Scientist: The target is a translation elongation factor-like protein from Candidatus Berkelbacteria: MLDFMVYNNIEEIIKKGDKMVEGKNEGVFIGEITHFFPHVSAAVVKVESPIKIGDQIKIVAANGDQFEQEISSIQIDKKEIEEASVGDEIGLKVDQKVHQGMKVYKI

The starting binder is a nanobody, numbered sequentially along its chain: EVQLVESGGGLVQPGGSLRLSCAASGRTSSIDEMAWFRQAPGQEREFVAGIALSIGFILYADSVRGRFTNSRDNSKNTLYLQMNSLRAEDTAVYYCAAIRLRRSGGGTSDYGYIYWGQGTLVTVSS

A model of the two together, with the target as the first chain:
């Protein structure tokens, strides 16, 4: 009975979740937010995949809350930059309040 | 504690320029953001420009973008606001603020404490 239940449940979950299980396709992982500065609306991210101004991103909290935005500003040391490379620690303008631990994906 | 002293306000004609300074002293190493706010008579205090000190991220309010430049001299612990193309609606008392954010592992980078300067008056009038 256990094998029968697991088999049926797995197959049903897979079929029901064809669109919803697409969620593991969040896009390319950019990095995790390590800090947020609320008055300048900037998140600190150490970049693990390249990004540039105009890219579409999704920011996802552990509790499932998420939002999408276009990248409008990336700064390092008071200077606006057009693109960030792997290993850069950047300030990223965010459209909504964020917190440490949220994950950023390029979509 | 942190003390902030603004200077550079005054009377200027429309289209003119002023440079505000905010000298910070005291326990400044604990400050996470510095910003300029302004308050016109009968209005609420509004954000003008700010900087996140550790990463050097600068933000401007839409109403001043392109006309005002925020900068910092690390060696002097001084925040500057260069104000160009001034308009009558820029008339206000300008306040420097230094913000210490709360250190929280729960992702709460909300208010810890805000230190305010005394303000400096900017009047834009013909």
């Amino acid at each position: 009975m256990l094998d029968f239940m697991v088999y049926n449940n797995i197959e049903e979950i897979i079929k029901k979740g064809d669109k919803m299980v697409e969620g593991k396709n969040e896009g390319v992982f950019i990095g995790e937010i390590t800090h947020f500065f609320p008055h300048v609306s900037a998140a600190v991210v150490k970049v693990e995949s390249p990004i540039k101004i105009g890219d579409q991103i999704k920011i996802v909290a552990a509790n499932g809350d998420q939002f999408e935005q276009e990248i409008s500003s990336i700064q390092i040391d008071k200077k606006e930059i057009e693109e960030a490379s792997v290993g850069d620690e950047i300030g990223l303008k965010v459209d909504q309040k964020v917190h440490q631990g949220m994950k950023v994906y390029k979509i | 504690e942190v003390q902030l002293v603004e200077s550079g306000g005054g009377l200027v004609q429309p289209g003119g320029s002023l440079r505000l300074s905010c000298a910070a002293s005291g326990r400044t190493s604990s400050i996470d953001e510095m910003a300029w706010f302004r308050q016109a008579p009968g209005q609420e205090r509004e954000f003008v420009a700010g900087i996140a000190l550790s990463i050097g991220f600068i933000l401007y309010a839409d109403s001043v973008r392109g006309r005002f430049t925020n900068s910092r001299d690390n060696s002097k612990n001084t925040l500057y606001l260069q104000m160009n193309s001034l308009r009558a609606e820029d008339t206000a008392v300008y306040y420097c603020a230094a913000i210490r954010l709360r250190r929280s592992g729960g992702g709460t980078s909300d208010y810890g404490y805000i230190y305010w300067g005394q303000g400096t008056l900017v009047t834009v009038s013909s």

How does it sit?

Colleague: Every structure and binding call here comes from prediction, not measurement. The binder's CDR1 and CDR3 meet the target's F37 and the P38 to V40 loop after it. CDR2 lies across neighbouring target strands and hydrogen-bonds to the stretch from Q75 to K78.

Scientist: Binder E33 touches target F37 and H39, hydrogen-bonding to H39 and the backbone of H39 and V40. How does E33A affect the bound state?

Colleague: It is predicted to be greatly destabilised, with no reliable placement on the target. Alanine has no side-chain acceptors, so the loop probably loses its polar anchor. The start remains the reference.

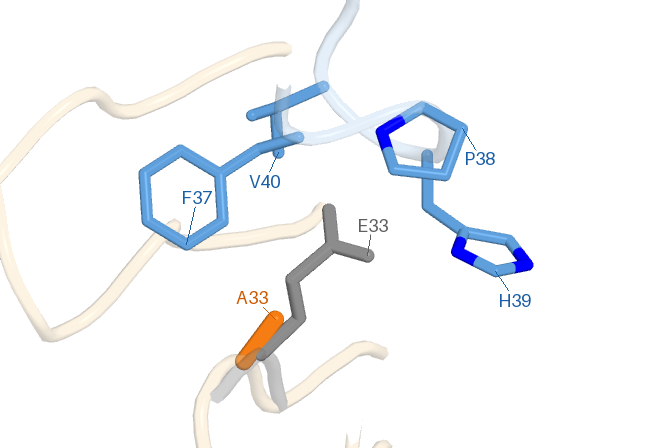
E33A laid onto the earlier pose by target F37 to V40, with the old side chain gray, the new orange and target residues blue. In every panel, a dashed line is a polar contact in that particular model; the text follows the consensus of the predictions, so the two can differ.

Scientist: Binder I55 rests on target F37 and V44 and bonds to D77 through the backbone, while L59 touches target V40 and K93. Is I55W/L59V an improvement?

Colleague: No, a large predicted step backward, without a dependable pose. Tryptophan may crowd its site or valine may fall short; the pair doesn't separate them.

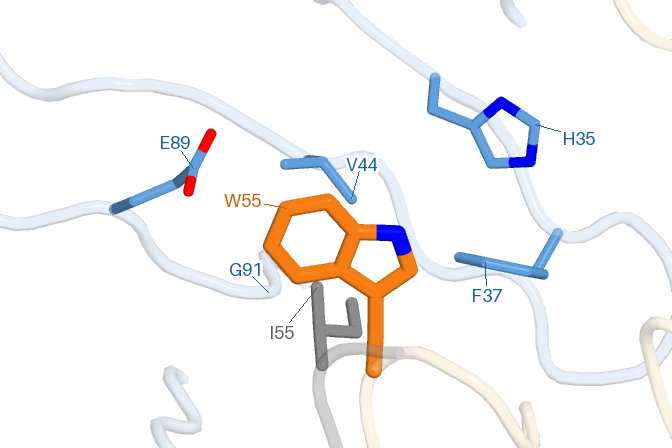
I55W near target F37, V44 and E89.

Scientist: Binder L101 lies against target F37 and P38. Would L101V make a stronger or weaker binder?

Colleague: Neither; it is predicted to be comparable, and isn't kept. Valine touches target H35 instead. Binder D32 bonds to H35, and binder A35 and F37 reach target H39, perhaps offsetting a lost bond between E33 and H39.

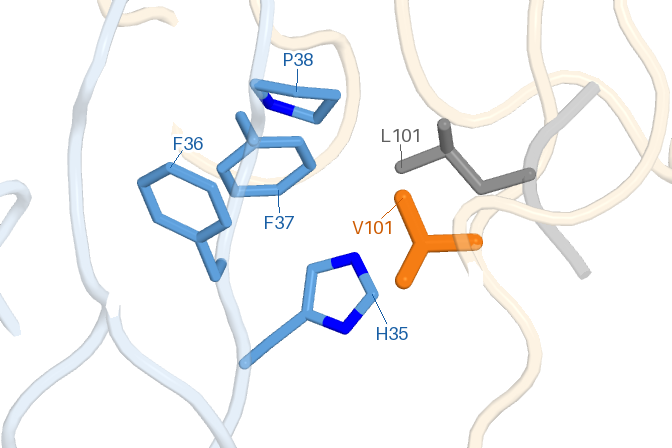
L101V beside target H35 to P38.

Scientist: Binder D32 touches target F37, whereas D110 has no lasting contact. Which way does binding move with D32E/D110I?

Colleague: Downward, in the prediction. E32 trades target F37 for a hydrogen bond to H35, binder E33 loses a bond to target H39, and I110 stays uninvolved. The longer acid may fit poorly, but either change could be responsible.

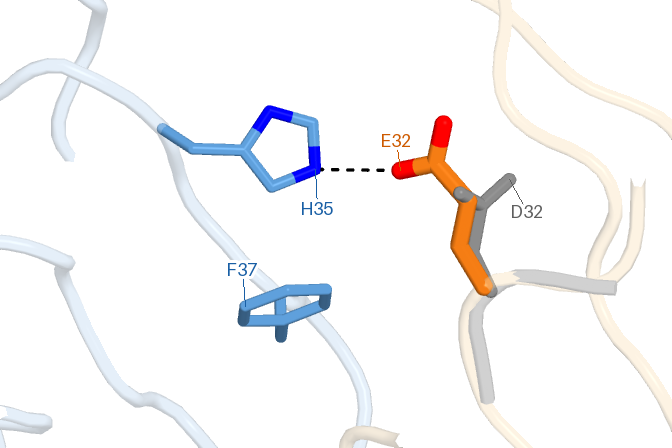
D32E with target H35 and F37.

Scientist: Binder F57 contacts target V40, A42, Q75, G91, L92 and K93. True or false: F57A would cost binding.

Colleague: True, a heavy loss is predicted, and no convincing pose emerges. A methyl group presumably cannot cover the shallow, largely nonpolar patch that the ring fills.

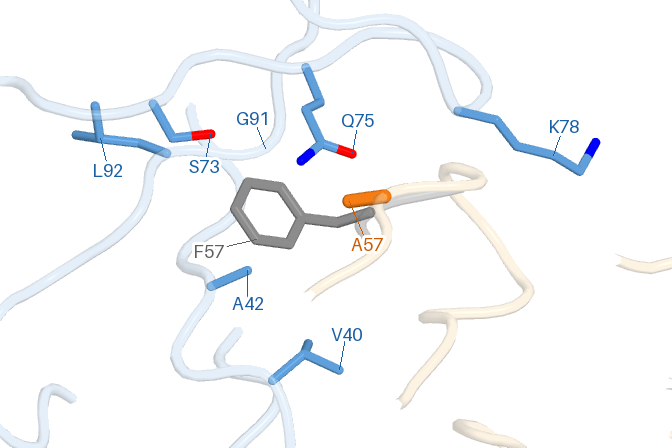
F57A laid onto the earlier pose near target V40, A42, Q75 and G91.

Scientist: Binder I58 touches target K78, with a backbone bond to Q75. L101 meets target F37 and P38; R100 and D110 make no regular contact. What is your estimate for I58T/R100P/L101I/D110R?

Colleague: It weakens binding, by this estimate. T58 keeps the Q75 bond but leaves K78, and the other new residues don't engage. Lost nonpolar contact or a proline-stiffened CDR3 could explain it.

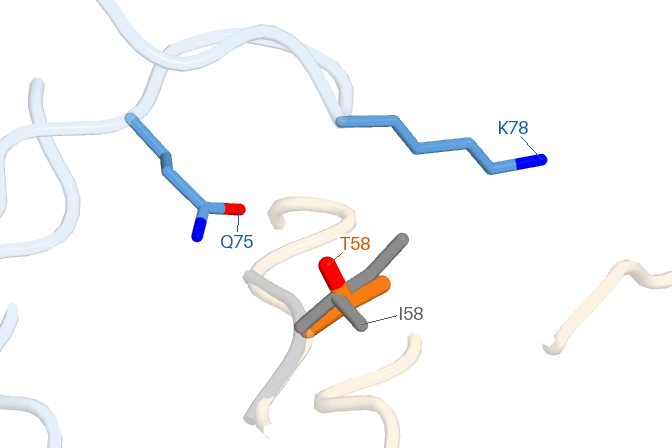
I58T beside target Q75 and K78.

Scientist: What does D32W, replacing the binder's aspartate against target F37, do to the bound state?

Colleague: The prediction has it strongly destabilised. Tryptophan touches target H35 and F37, but binder L101 loses target F37 and P38, and E33 loses a bond to H39. Its bulk seems to disturb its neighbours, despite new contacts around target H39.

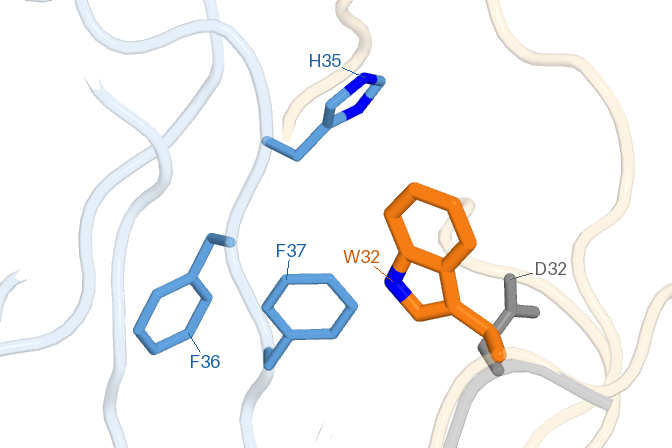
D32W against target H35, F36 and F37.

Scientist: F57D puts an acid in place of the binder's ring between target V40 and K93. Is that an improvement?

Colleague: No, it is predicted to be far worse, with no trustworthy pose. The nearby lysine apparently cannot repay the cost of losing the ring and burying a charge.

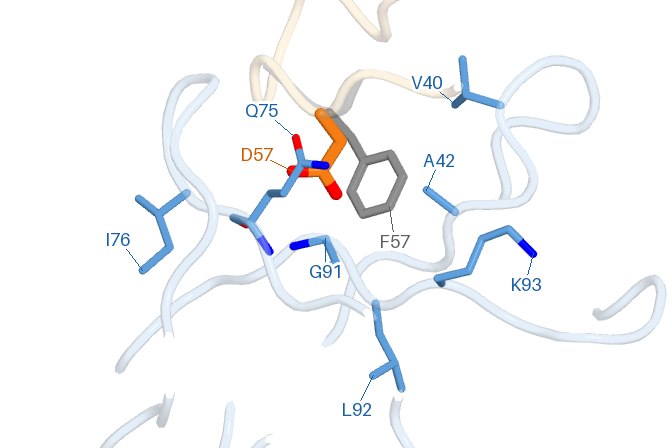
F57D laid onto the earlier pose near target V40, A42 and K93.

Scientist: Binder E33 bonds to target H39 and V40, S104 grazes target Q100, and S109 and Y111 hold no contact. Is E33D/S104F/S109G/Y111R stronger or weaker?

Colleague: Much weaker in the prediction, and its position is unresolved. Aspartate keeps the charge but may be too short to reach the loop, though the CDR3 changes could also matter.

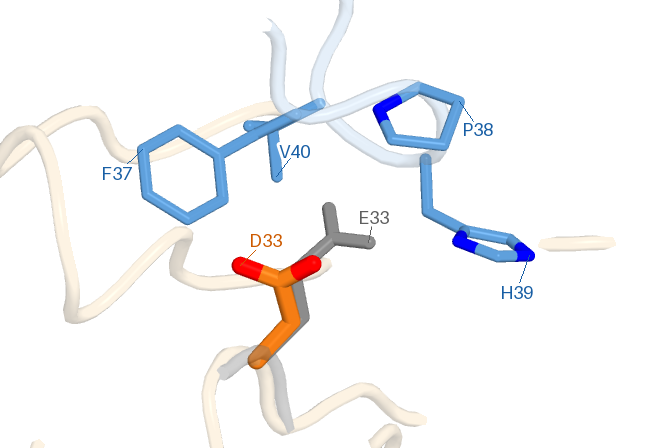
E33D laid onto the earlier pose by target F37 to V40.

Scientist: Where does binding go with I55Y, at the binder position touching target F37 and V44?

Colleague: Predicted binding goes down. Tyrosine keeps those contacts and the D77 backbone bond, and adds target E89. However, binder F57 shifts off target V40 toward F37, V44 and I90, and binder I51 leaves target K78. The larger ring probably displaces CDR2.

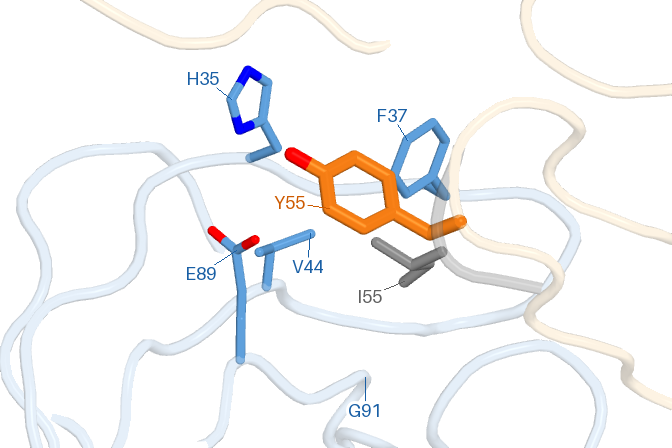
I55Y among target F37, V44 and E89.

Scientist: Binder G56 makes a backbone hydrogen bond with target K78. True or false: G56A would cost binding.

Colleague: True, a loss is predicted. Alanine keeps that bond and touches target D77 and K78, but binder I55 loses its bond to D77 and I51 loses K78. Even a methyl may spoil this close backbone fit.

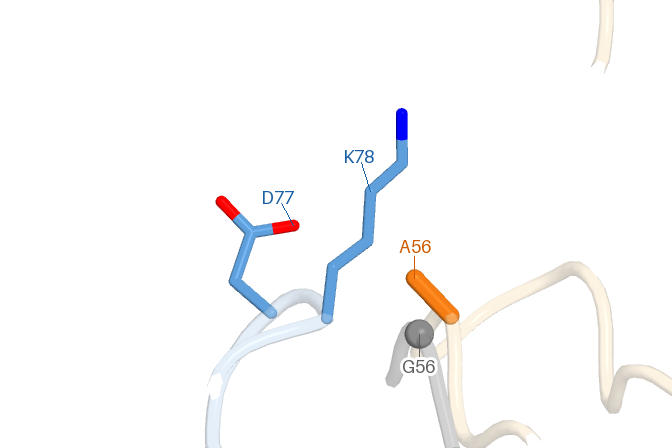
G56A next to target D77 and K78.

Scientist: Binder S109, in CDR3, has no consistent contact. Does S109V strengthen, weaken or preserve binding?

Colleague: It strengthens it, by this estimate, and becomes the reference. V109's backbone bonds to target K97, and binder R103 bonds to the backbone of target F36. Since valine's side chain makes neither bond, it may act by shaping CDR3.

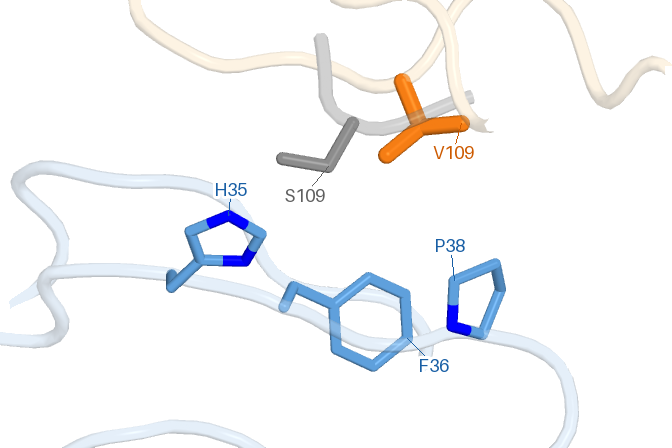
S109V near target H35, F36 and P38.

Scientist: Binder E33 still holds target H39 and V40, and G107 brushes target H99 and Q100. How does the bound state respond to E33G/G107S?

Colleague: It is predicted to be severely destabilised, with no settled pose. Losing the glutamate seems sufficient, given the alanine result, so this says little about serine.

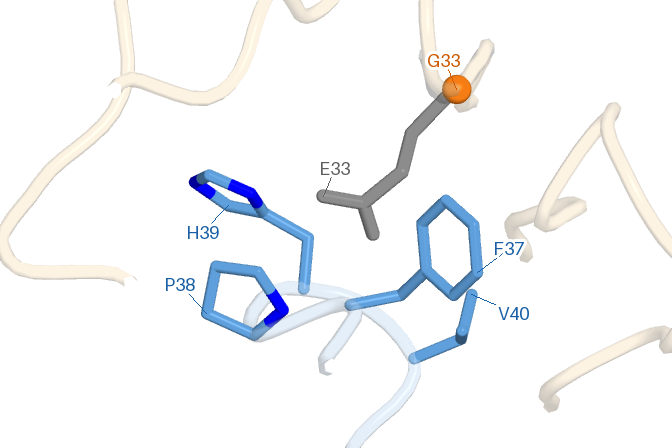
E33G laid onto the earlier pose by target F37 to V40.

Scientist: Binder L101 still meets target F37 and P38. Is L101V an improvement on the new reference?

Colleague: No, it is predicted to be on par, so leucine stays. The pose shifts, valine loses touch with the target, and both newly gained CDR3 bonds disappear. Binder D32 engages target H35, which may compensate.

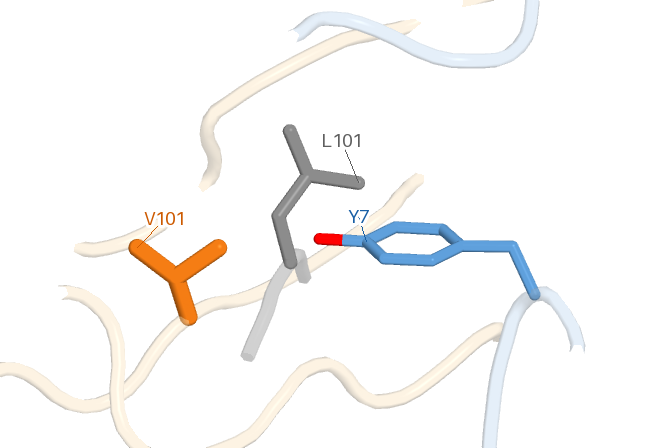
L101V with the old binder laid onto the new pose and target Y7 drawn.

Scientist: E33Q/G56Y/F57Y/I58E alters the binder's contacts with the target's H39 loop, V40 patch, Q75 and K78. Stronger or weaker?

Colleague: Far weaker, by prediction, and it can't be placed with confidence. Removing the charge at 33 and crowding 56 are plausible causes, but no single change can be blamed.

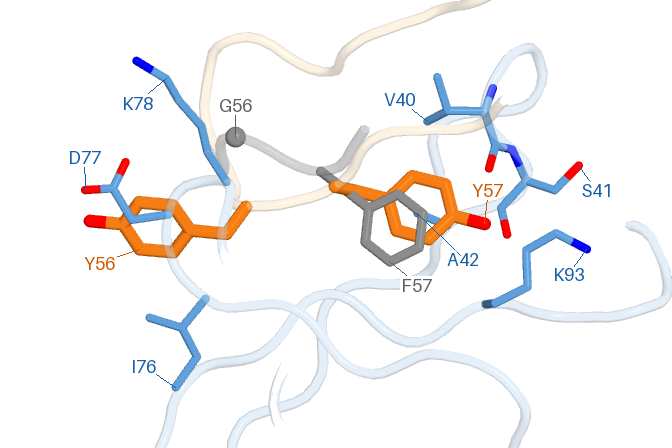
F57Y and G56Y laid onto the earlier pose near target V40, D77, K78 and K93.

Scientist: Binder I58 touches target K78 and bonds to Q75. Which direction does I58Y take binding?

Colleague: Sharply downward in the model. Tyrosine keeps both contacts, yet binder I51 loses target K78 and I55 loses its D77 bond. The ring may pry CDR2 away from that stretch.

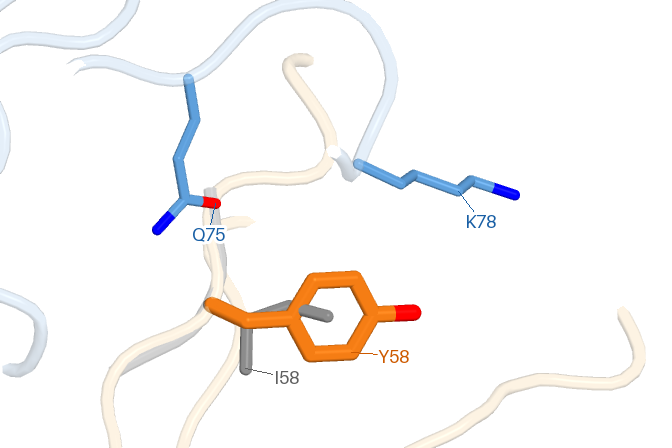
I58Y beside target Q75 and K78.

Scientist: I58L/I99F changes that same binder position, plus I99, which lies against target H39. True or false: it would cost binding.

Colleague: False; it is predicted to gain, and becomes the reference. Both residues keep their partners, while binder D32 leaves target F37 and R103 loses its bond to target F36. The contacts don't explain the gain, and neither change can be credited alone.

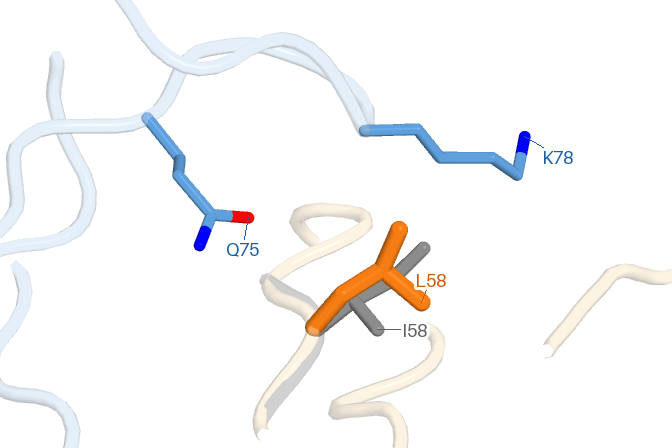
I58L beside target Q75 and K78.

Scientist: Binder L101 touches target F37 and P38, and R103 now bonds to target H35. What is your estimate for L101Y/R103Q?

Colleague: Binding weakens, by this estimate. Y101 keeps target P38 and bonds to H39 but leaves F37, while Q103 disengages. Since valine at 101 also gives up F37 without a penalty, the lost H35 bond or tyrosine's bulk seems likelier to matter.

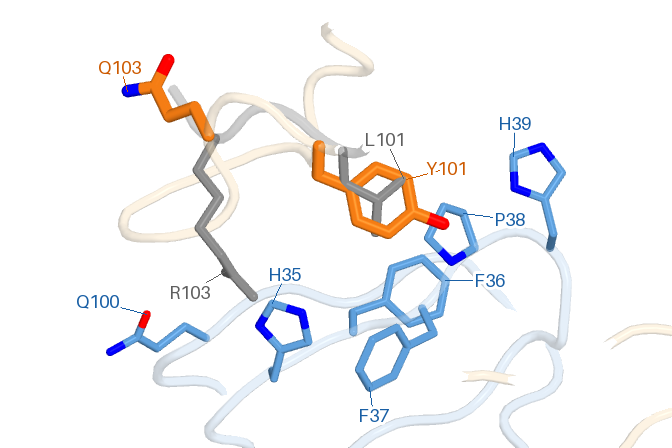
L101Y and R103Q near target H35 to H39 and Q100.

Scientist: Binder F99 touches target H39 and R103 bonds to H35. Binder G106 skims target Q100, and T108 skims K97 and H99. What does F99I/R103Y/G106S/T108L do to the bound state?

Colleague: It is predicted to be stabilised, making this the reference. I99 keeps target H39. Y103 rests on target H35, bonding to it and to F36's backbone. S106 touches target Q100 with a backbone bond, L108 covers target F36 and P38, and binder Y111's backbone bonds to H39. CDR3's broader grip probably helps, though the credit can't be divided.

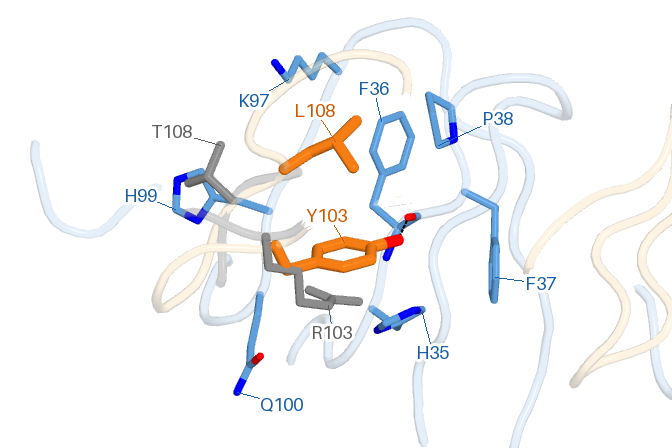
R103Y and T108L near target H35, F36, P38 and Q100.

Scientist: Which design is best overall?

Colleague: That one, carrying I58L/R103Y/G106S/T108L/S109V. It has a confidently modelled interface and is predicted to bind far better than the start: EVQLVESGGGLVQPGGSLRLSCAASGRTSSIDEMAWFRQAPGQEREFVAGIALSIGFLLYADSVRGRFTNSRDNSKNTLYLQMNSLRAEDTAVYYCAAIRLRYSGSGLVDYGYIYWGQGTLVTVSS

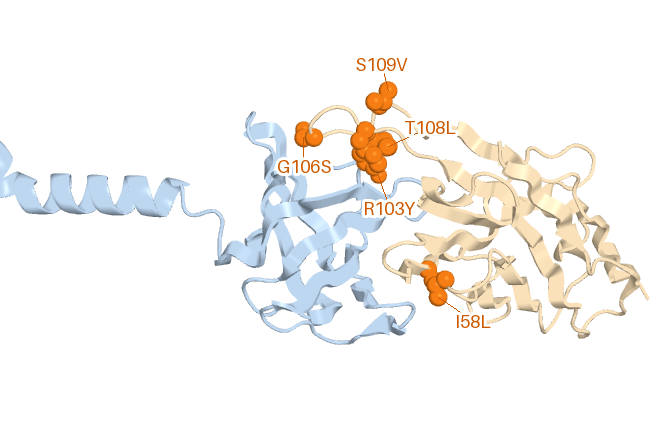
The final complex, target pale blue and binder pale orange, with side chains that differ from the start as orange spheres.

Scientist: So what does this target want from a binder?

Colleague: The predictions favor two anchors: glutamate at binder 33 for the target's H39 and V40 loop, and phenylalanine at 57 for the patch around target V40, A42 and G91. They favor a compact CDR2, with isoleucine at 55, glycine at 56 and leucine or isoleucine at 58, preserving the backbone bonds to target Q75, D77 and K78.

The room for gains lies mainly in CDR3. Valine at 109 helps on its own, and tyrosine at 103, serine at 106 and leucine at 108 are favored as a group, reaching target H35, F36, P38 and Q100. Binder 101 tolerates leucine or valine.

The predictions argue against shortening either anchor, putting an acid at 57, or adding bulk at 32, 55, 56 or, beyond leucine's size, 58. A larger residue can add contacts of its own while costing its neighbours theirs.